The target is a metal-sensitive transcriptional regulator from Deinococcus.

Target sequence: MSDDRQPEVDLTTKHLDPDVLKGLQNRLSRVEGHVRGVNKMIESGSPCDLVLVQLSAIKAAIVKVEGILLEDHIDSCVIPAVQAGQGEAAVKSLKKALQKLL

Starting binder: SALPRRRVTREQILELLDGIRRSYERTGDTRPFRVLSKIIQAALAGDESVTVRKFPSGRLILNLPGLDITRAEARAFERANNAEVILR

Predicted complex (target, then binder):
Amino acid sequence: MSDDRQPEVDLTTKHLDPDVLKGLQNRLSRVEGHVRGVNKMIESGSPCDLVLVQLSAIKAAIVKVEGILLEDHIDSCVIPAVQAGQGEAAVKSLKKALQKLL
Amino acid sequence: SALPRRRVTREQILELLDGIRRSYERTGDTRPFRVLSKIIQAALAGDESVTVRKFPSGRLILNLPGLDITRAEARAFERANNAEVILR
């Protein structure tokens, strides 16, 4: 799939390395199953401390997805833009994303 | 005077990014961006071993244990940021 607008193409996950995209989707599928499992634990009356442990693990898994996506964005979008003389705009875009994530 | 080591903050990461961009304009070296991406990942994960100590002169000492960066990448990052990087 190609798009005429370089900056908007860089904002979509379709621009990611296919292997990275597959890995992110697999990790998110595992998160989905884990969330479903916690929902069943609550339904069956599991102790709250056990539920909290599972939620902590889910949070860690989501943080891993965030890190992978950001690393690939830097490698696939930011660095090439800097190399093409568009460094100021690329860094500004990265700063905006970091303010939302950190 | 000795400032305490602190976890790397959002504000510090943004400042490092500015320095790296200015350094690239002089050097053409992209490796500091890759080092910063590893620092950001550690910050997202809440890794308390990744710390910064800032001196009044503006010089930094960064402790980046366990990060997947090479010694050459660490040296490039040092030059871009008036910093010393400790990898242990």
């Amino acid at each position: 799939m190609s798009d005429d607008r370089q900056p908007e193409v860089d904002l979509t996950t379709k621009h990611l390395d296919p292997d990275v995209l597959k890995g992110l989707q697999n990790r998110l599928s595992r998160v989905e199953g884990h969330v479903r499992g916690v929902n069943k634990m609550i339904e069956s009356g599991s102790p709250c401390d056990l539920v909290l442990v599972q939620l902590s693990a889910i949070k860690a898994a989501i943080v891993k997805v965030e890190g992978i996506l950001l690393e690939d964005h830097i490698d696939s979008c930011v660095i090439p833009a800097v190399q093409a003389g568009q460094g100021e705009a690329a860094v500004k875009s990265l700063k905006k994303a970091l303010q939302k994530l950190l | 005077s000795a400032l305490p080591r602190r976890r790397v903050t959002r504000e510090q990461i943004l400042e490092l990014l500015d320095g790296i961009r200015r350094s690239y304009e002089r050097t053409g070296d992209t490796r500091p961006f890759r080092v910063l991406s590893k620092i950001i990942q550690a910050a997202l994960a809440g890794d308390e071993s990744v710390t910064v100590r800032k001196f009044p002169s503006g010089r930094l000492i960064l402790n980046l244990p366990g990060l997947d960066i090479t010694r050459a990448e660490a040296r490039a990052f040092e030059r871009a940021n008036n910093a010393e990087v400790i990898l242990r």

All structures and outcomes here are computed by a structural model, and none has been verified by measurement.

## Trial 1: L17Y/T30M

L17, in the binder's first helix, rests against target V91, L94 and K95, while T30, in its second helix, meets target I79 and Q83. In the L17Y/T30M variant, predicted recognition of the target is far poorer. The model cannot place the binder reliably, so there are no new contacts to read. Both side chains grow and either could crowd the interface. The starting design remains the incumbent, the best design so far.

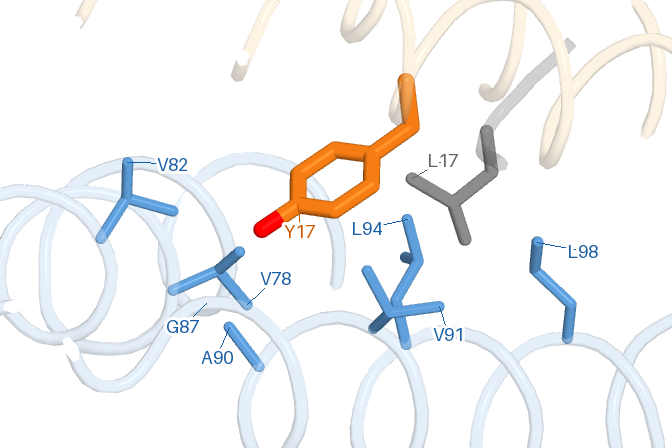
L17Y near target V91, L94 and L98, with the old side chain in gray, the new one in orange and target residues in blue. Only one of the repeated predictions is pictured each time, with dashes for its possible hydrogen bonds; the text goes by what most predictions agree on, which may be fewer bonds.

## Trial 2: R34I/A45L

On the second helix, R34 grazes target D75 and I79, and A45 grazes target V63. Scored against the incumbent, R34I/A45L is predicted to bind worse. L45 settles against V63, but I34 has no stable partner, and binder Q41 loses its hydrogen bond to target E71. The added nonpolar contact may not repay that loss, and the pair is dropped.

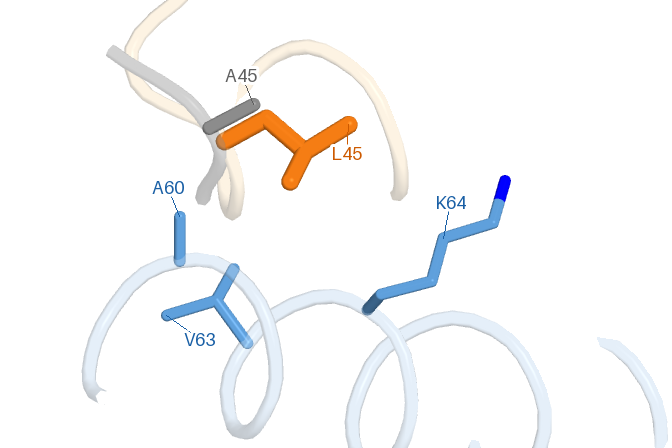
A45L with target A60, V63 and K64.

## Trial 3: S37H

The binder's small S37 lies against target I74, midway along the second helix. Per the model, binding after S37H falls sharply relative to the incumbent. No dependable arrangement of the complex emerges. A rigid imidazole ring probably fits badly where the helices approach closely, and serine stays.

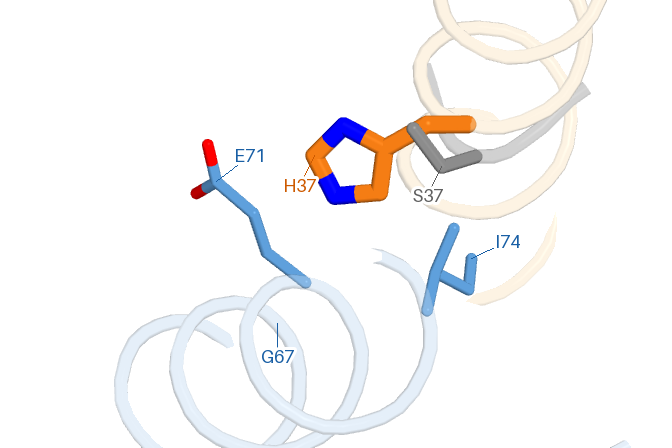
S37H with target G67, E71 and I74.

## Trial 4: L17V/L44I

Binder L17 touches target V91, L94 and K95, and binder L44 touches target E66, L101 and L102. Predicted binding after L17V/L44I is worse than the incumbent's. V17 no longer reaches K95, and I44 keeps L102 but trades E66 and L101 for V63. Both replacements branch at the beta carbon, which changes their reach and suits a helix less well. Either could be responsible, and both leucines are retained.

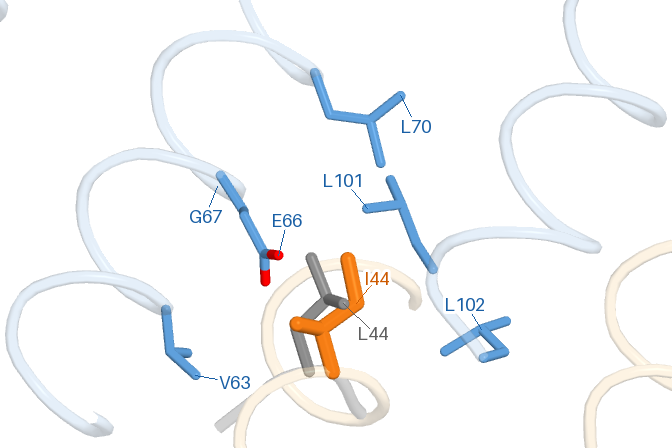
L44I with target V63, E66, L101 and L102.

## Trial 5: L14T/I40V

Target L98 is contacted from both binder helices: by L14, which also meets target K95, and by I40, which also meets target L70. With L14T/I40V, the binder is expected to grip the target less well. T14 keeps only K95, while V40 retains both partners with one carbon fewer. Thinner packing around L98 is a plausible cause, though the pair does not reveal which substitution matters. Neither is kept.

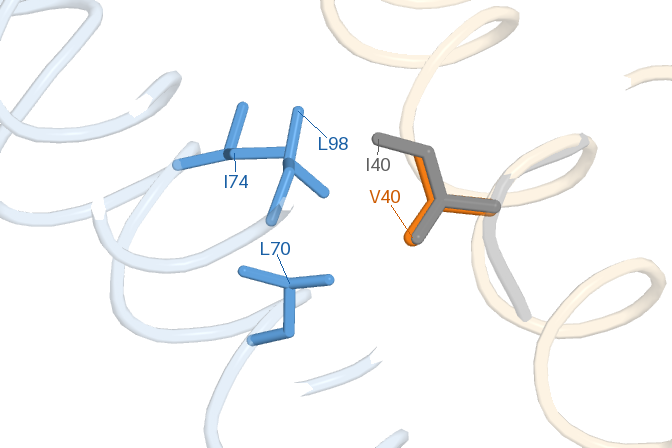
I40V with target L70, I74 and L98.

## Trial 6: F33Y/K38H

Binder F33 sits on a hydrophobic patch of target V78, I79 and V82, and binder K38 forms a salt bridge with target E71. In the F33Y/K38H variant, modelled recognition is poorer. Y33 covers the same patch, but H38 only brushes E71, and binder L44 loses target E66. The cost could come from exchanging lysine for a shorter, mostly neutral side chain, or from bringing a hydroxyl into nonpolar surroundings. The incumbent stands.

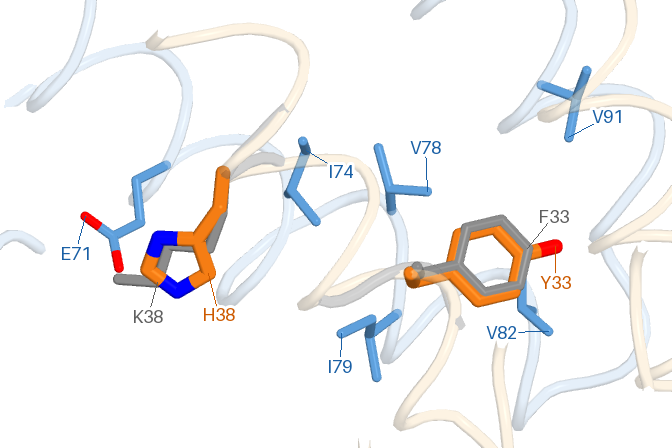
F33Y/K38H with target E71, V78, I79 and V82.

## Trial 7: R21M

R21, on the binder's first helix, leans on target V91. Set against the incumbent, R21M is predicted to bind better. Methionine keeps V91 and adds target G87, although binder E25 now lies near the like-charged target E88. An uncharged side chain probably suits the nonpolar surface of valine and glycine better than arginine does. This variant becomes the incumbent.

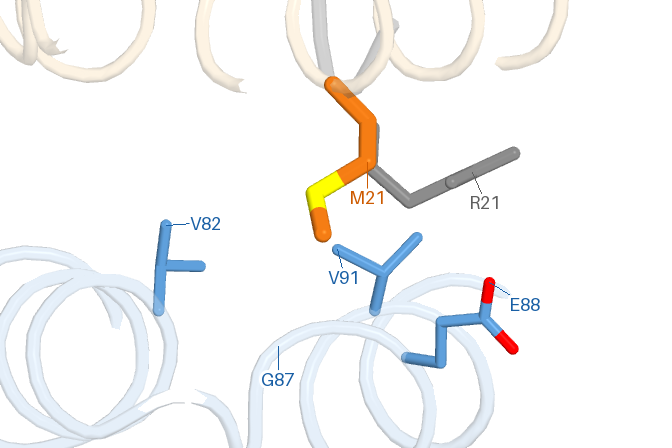
R21M with target V82, G87, E88 and V91.

## Trial 8: R10K/L44S

Both positions hold the target's C-terminal end. Binder R10 lies along L98, Q99 and L102 and hydrogen-bonds to the Q99 backbone, while binder L44 meets E66, L101 and L102. Per the model, R10K/L44S moves binding steeply downward. The binder's position becomes too uncertain to assign contacts. Serine gives up leucine's hydrophobic bulk and lysine lacks arginine's broad guanidinium group, so this end may be loosened from both sides. The pair is discarded.

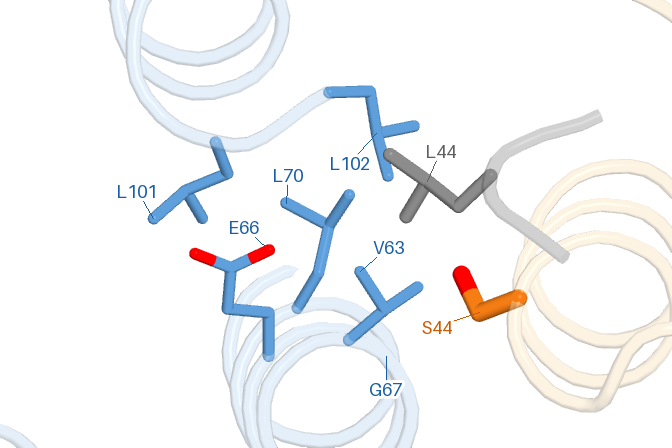
L44S with target E66, L70, L101 and L102.

## Trial 9: M21R/E48P

Binder M21 contacts target G87 and V91, whereas E48, in a binder loop, has no lasting contact with the target. Computed binding after M21R/E48P is worse than that of the incumbent. The restored arginine touches only V91, P48 makes no stable contact, and binder L17 loses target K95. Binder E25 is no longer close to target E88, but that does not rescue the variant. The result agrees with trial 7, although proline may contribute. M21 and E48 stay.

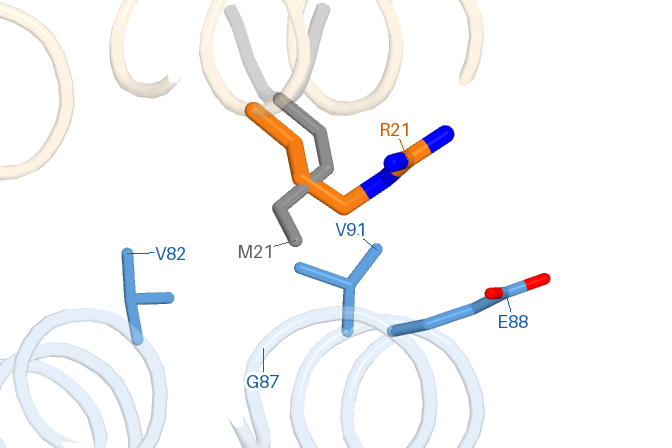
M21R with target V82, G87, E88 and V91.

## Trial 10: L14D/Y24L

On the first helix, L14 touches target K95 and L98, and Y24 touches target V82. With L14D/Y24L, the binder is predicted to grip the target better. D14 keeps only K95, while L24 spreads across target I79, V82 and Q83.

The surroundings shift too. Binder M21 gains target E88, binder F33 gains target I74, and the E25 approach to E88 disappears. Binder R10 loses its backbone hydrogen bond, and binder L17 loses target V91. Leucine may fit the nonpolar patch more snugly than tyrosine, and aspartate may benefit from the nearby lysine's charge, but their contributions cannot be separated. Both enter the new incumbent.

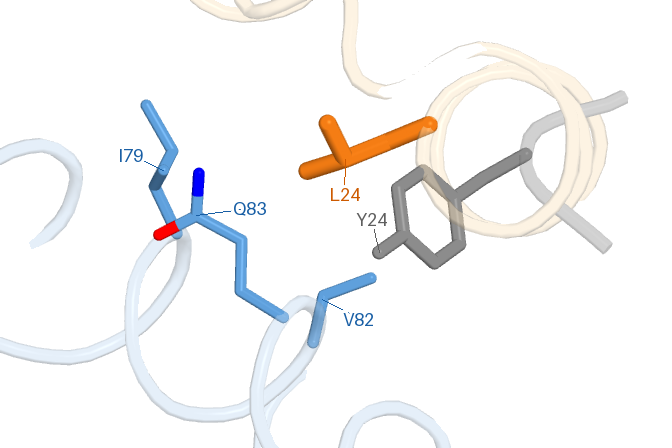
Y24L with target I79, V82 and Q83.

## Trial 11: A45T

A45, on the binder's second helix, makes only glancing contact with target V63. In the A45T variant, predicted recognition is poorer. Threonine comes no further into contact with V63, and binder F33 loses target I74. Alanine favors helices more than threonine does, so the substitution may disturb the helix while adding nothing. Alanine is retained.

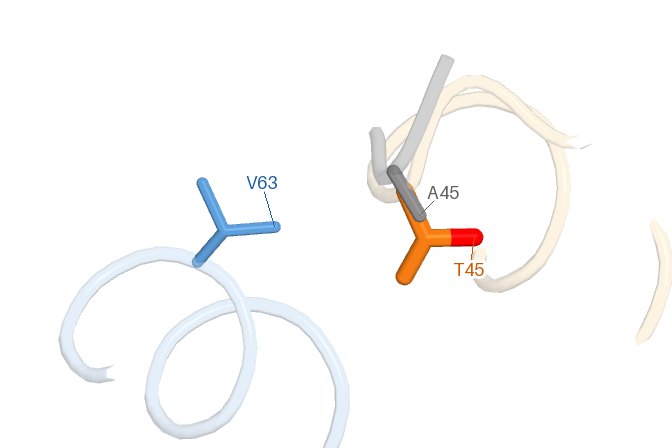
A45T with target V63.

## Trial 12: A43I

Binder A43, on the same helix, rests against target L102. Compared with the incumbent, A43I is judged equivalent in predicted binding. Despite its size, isoleucine only skims L102, and the salt bridge from binder K38 to target E71 is lost. Extra hydrophobic bulk apparently finds little to fill here, and the incumbent is unchanged.

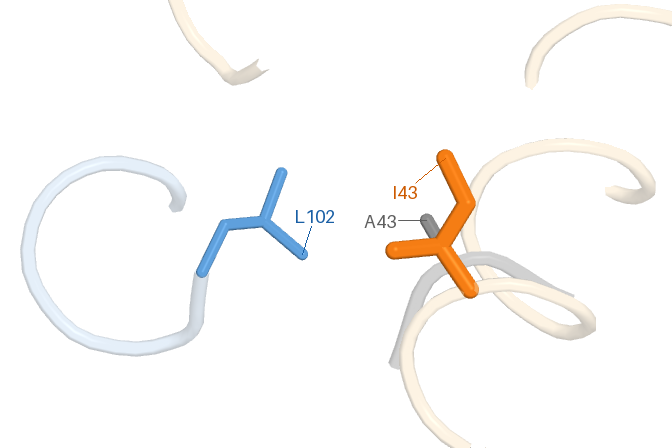
A43I with target L102.

## Trial 13: M21Y

Binder M21 now lies among target V82, G87, E88 and V91. Per the model, M21Y moves binding neither up nor down. Tyrosine reaches the same residues, which suggests a site open enough to accept differently shaped neutral side chains. Methionine is carried forward.

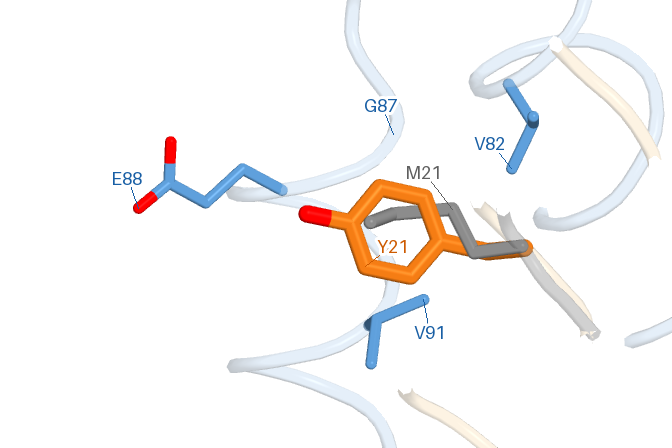
M21Y with target V82, G87, E88 and V91.

## Trial 14: D14Q/S37Y

Binder D14 touches target K95, and binder S37 is in light contact with target E71 and I74. Predicted binding after D14Q/S37Y is far worse than the incumbent's. Yet Q14 adds a hydrogen bond to the K95 backbone, and Y37 presses against E71 and I74 and hydrogen-bonds to E71. Binder K38 loses its salt bridge, but so it did in trial 12 without evident cost, so the contacts do not explain the drop. Trial 3 makes the ring at 37 the likelier suspect. Neither substitution is kept.

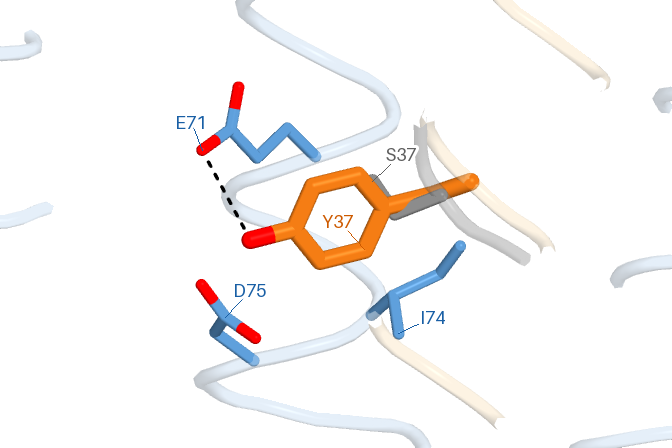
S37Y with target E71, I74 and D75.

## Trial 15: D14F/M21A

On the first helix, D14 meets target K95, and M21 meets target V82, G87, E88 and V91. With D14F/M21A, the modelled grip is about the same. F14 extends over target K95, L98 and Q99, and binder R10 regains hydrogen bonds to the target backbone at Q99 and L102. A21 just brushes V82 and V91, while binder L17 recovers V91 and binder F33 loses V82. Gains near 14 may offset losses near 21, or both positions may simply be tolerant. The incumbent stays.

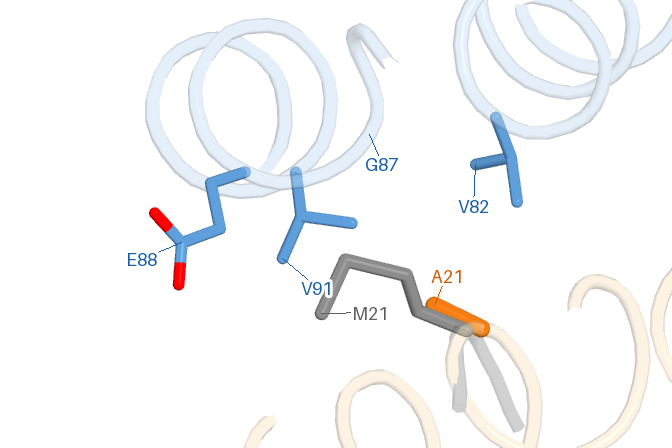
M21A with target V82, G87, E88 and V91.

## Trial 16: I40T

I40, on the binder's second helix, sits against target L98. In the I40T variant, predicted recognition is much poorer. T40 touches target L70 instead. Farther away, binder M21 loses target V82 and E88 and binder L24 loses target I79, though binder F33 gains target V91. A smaller, polar side chain among leucines probably weakens the hydrophobic core and lets the binder shift. Isoleucine remains.

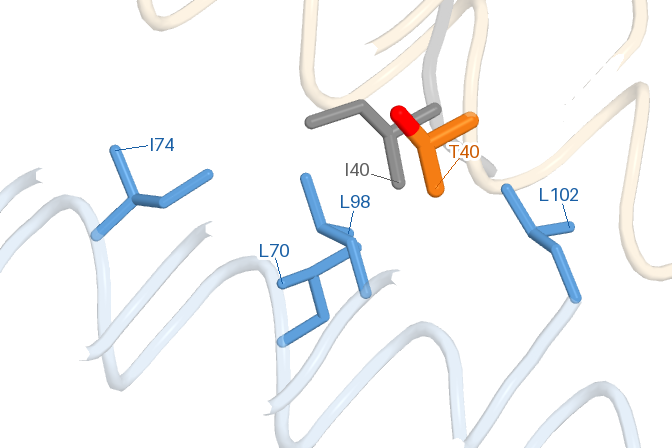
I40T with target L70, I74, L98 and L102.

## Trial 17: R10Y/S37K

Binder R10 runs along target L98, Q99 and L102, and binder S37 grazes target E71 and I74. Scored against the incumbent, R10Y/S37K comes out equivalent in predicted binding. Y10 keeps arginine's partners and adds target K95. K37 lies across E71 and I74 and forms a salt bridge with target D75. Binder D14 also gains a salt bridge to K95, but binder K38 loses its own, and binder T30 and F33 give up target I79 and V82, respectively.

Size alone therefore seems not to be the problem at 37, where flexible lysine may bend toward an acidic partner as a ring cannot. The pair is not adopted.

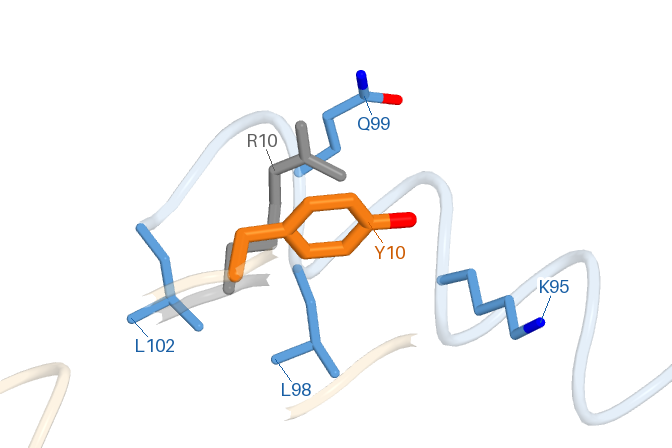
R10Y with target K95, L98, Q99 and L102.

## Trial 18: I20T/R34K

I20, on the binder's first helix, has no persistent target contact, and R34, on the second, only brushes target D75. Per the model, I20T/R34K moves binding upward from the incumbent. Neither T20 nor K34 holds a stable contact with the target, so the contacts leave this gain unexplained. An effect on the binder's own fold is possible. Both substitutions are kept.

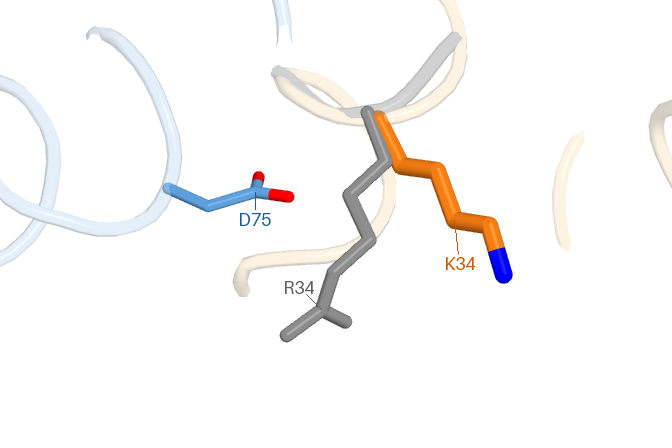
R34K with target D75.

## The resulting design

The best design overall comes from trial 18. It carries L14D/I20T/R21M/Y24L/R34K and is predicted to bind far better than the starting binder, with a confidently modelled interface.

Final binder: SALPRRRVTREQIDELLDGTMRSLERTGDTRPFKVLSKIIQAALAGDESVTVRKFPSGRLILNLPGLDITRAEARAFERANNAEVILR

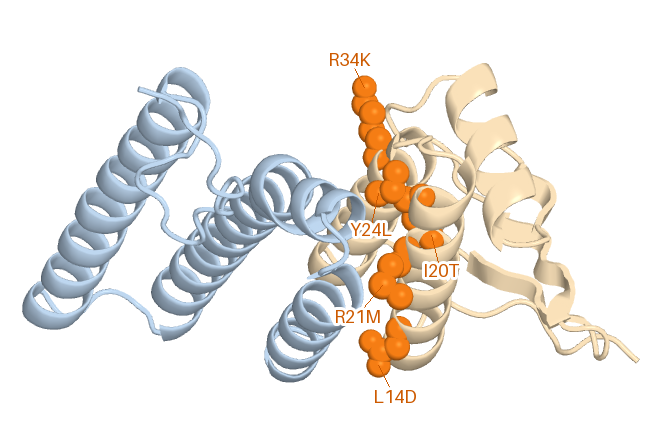
The whole final complex, with the target in pale blue, the binder in pale orange and side chains that differ from the start as orange spheres.

## What this target wants

The predictions favor two binder helices covering a largely hydrophobic strip. Binder I40 sits against target L70 and L98, L44 against L101 and L102, and L17 against L94 and K95. Binder L24, T30 and F33 gather around target I79, with L24 reaching V82 and F33 reaching I74 and V78. Full-sized nonpolar side chains are favored at 17, 33, 40 and 44. The evidence is clearest at 40, since the others change only in pairs.

Around this core, the model prefers a neutral residue at 21, where methionine and tyrosine do equally well, and favors leucine at 24 together with aspartate at 14. Polar contacts line the edges: binder D18 pairs with target K95, and binder K38 and Q41 engage target E71, though the K38 bridge appears dispensable. Binder R10 covers target Q99 and L102, and tyrosine can do so when paired with S37K.

The predictions argue against rings at 37, threonine at 40, arginine at 21 and replacing alanine at 45 with the larger residues tried. They also caution against equating added contacts with improvement, since some variants gain contacts and fare worse, while I20T/R34K improves predicted binding with no stable contact of its own.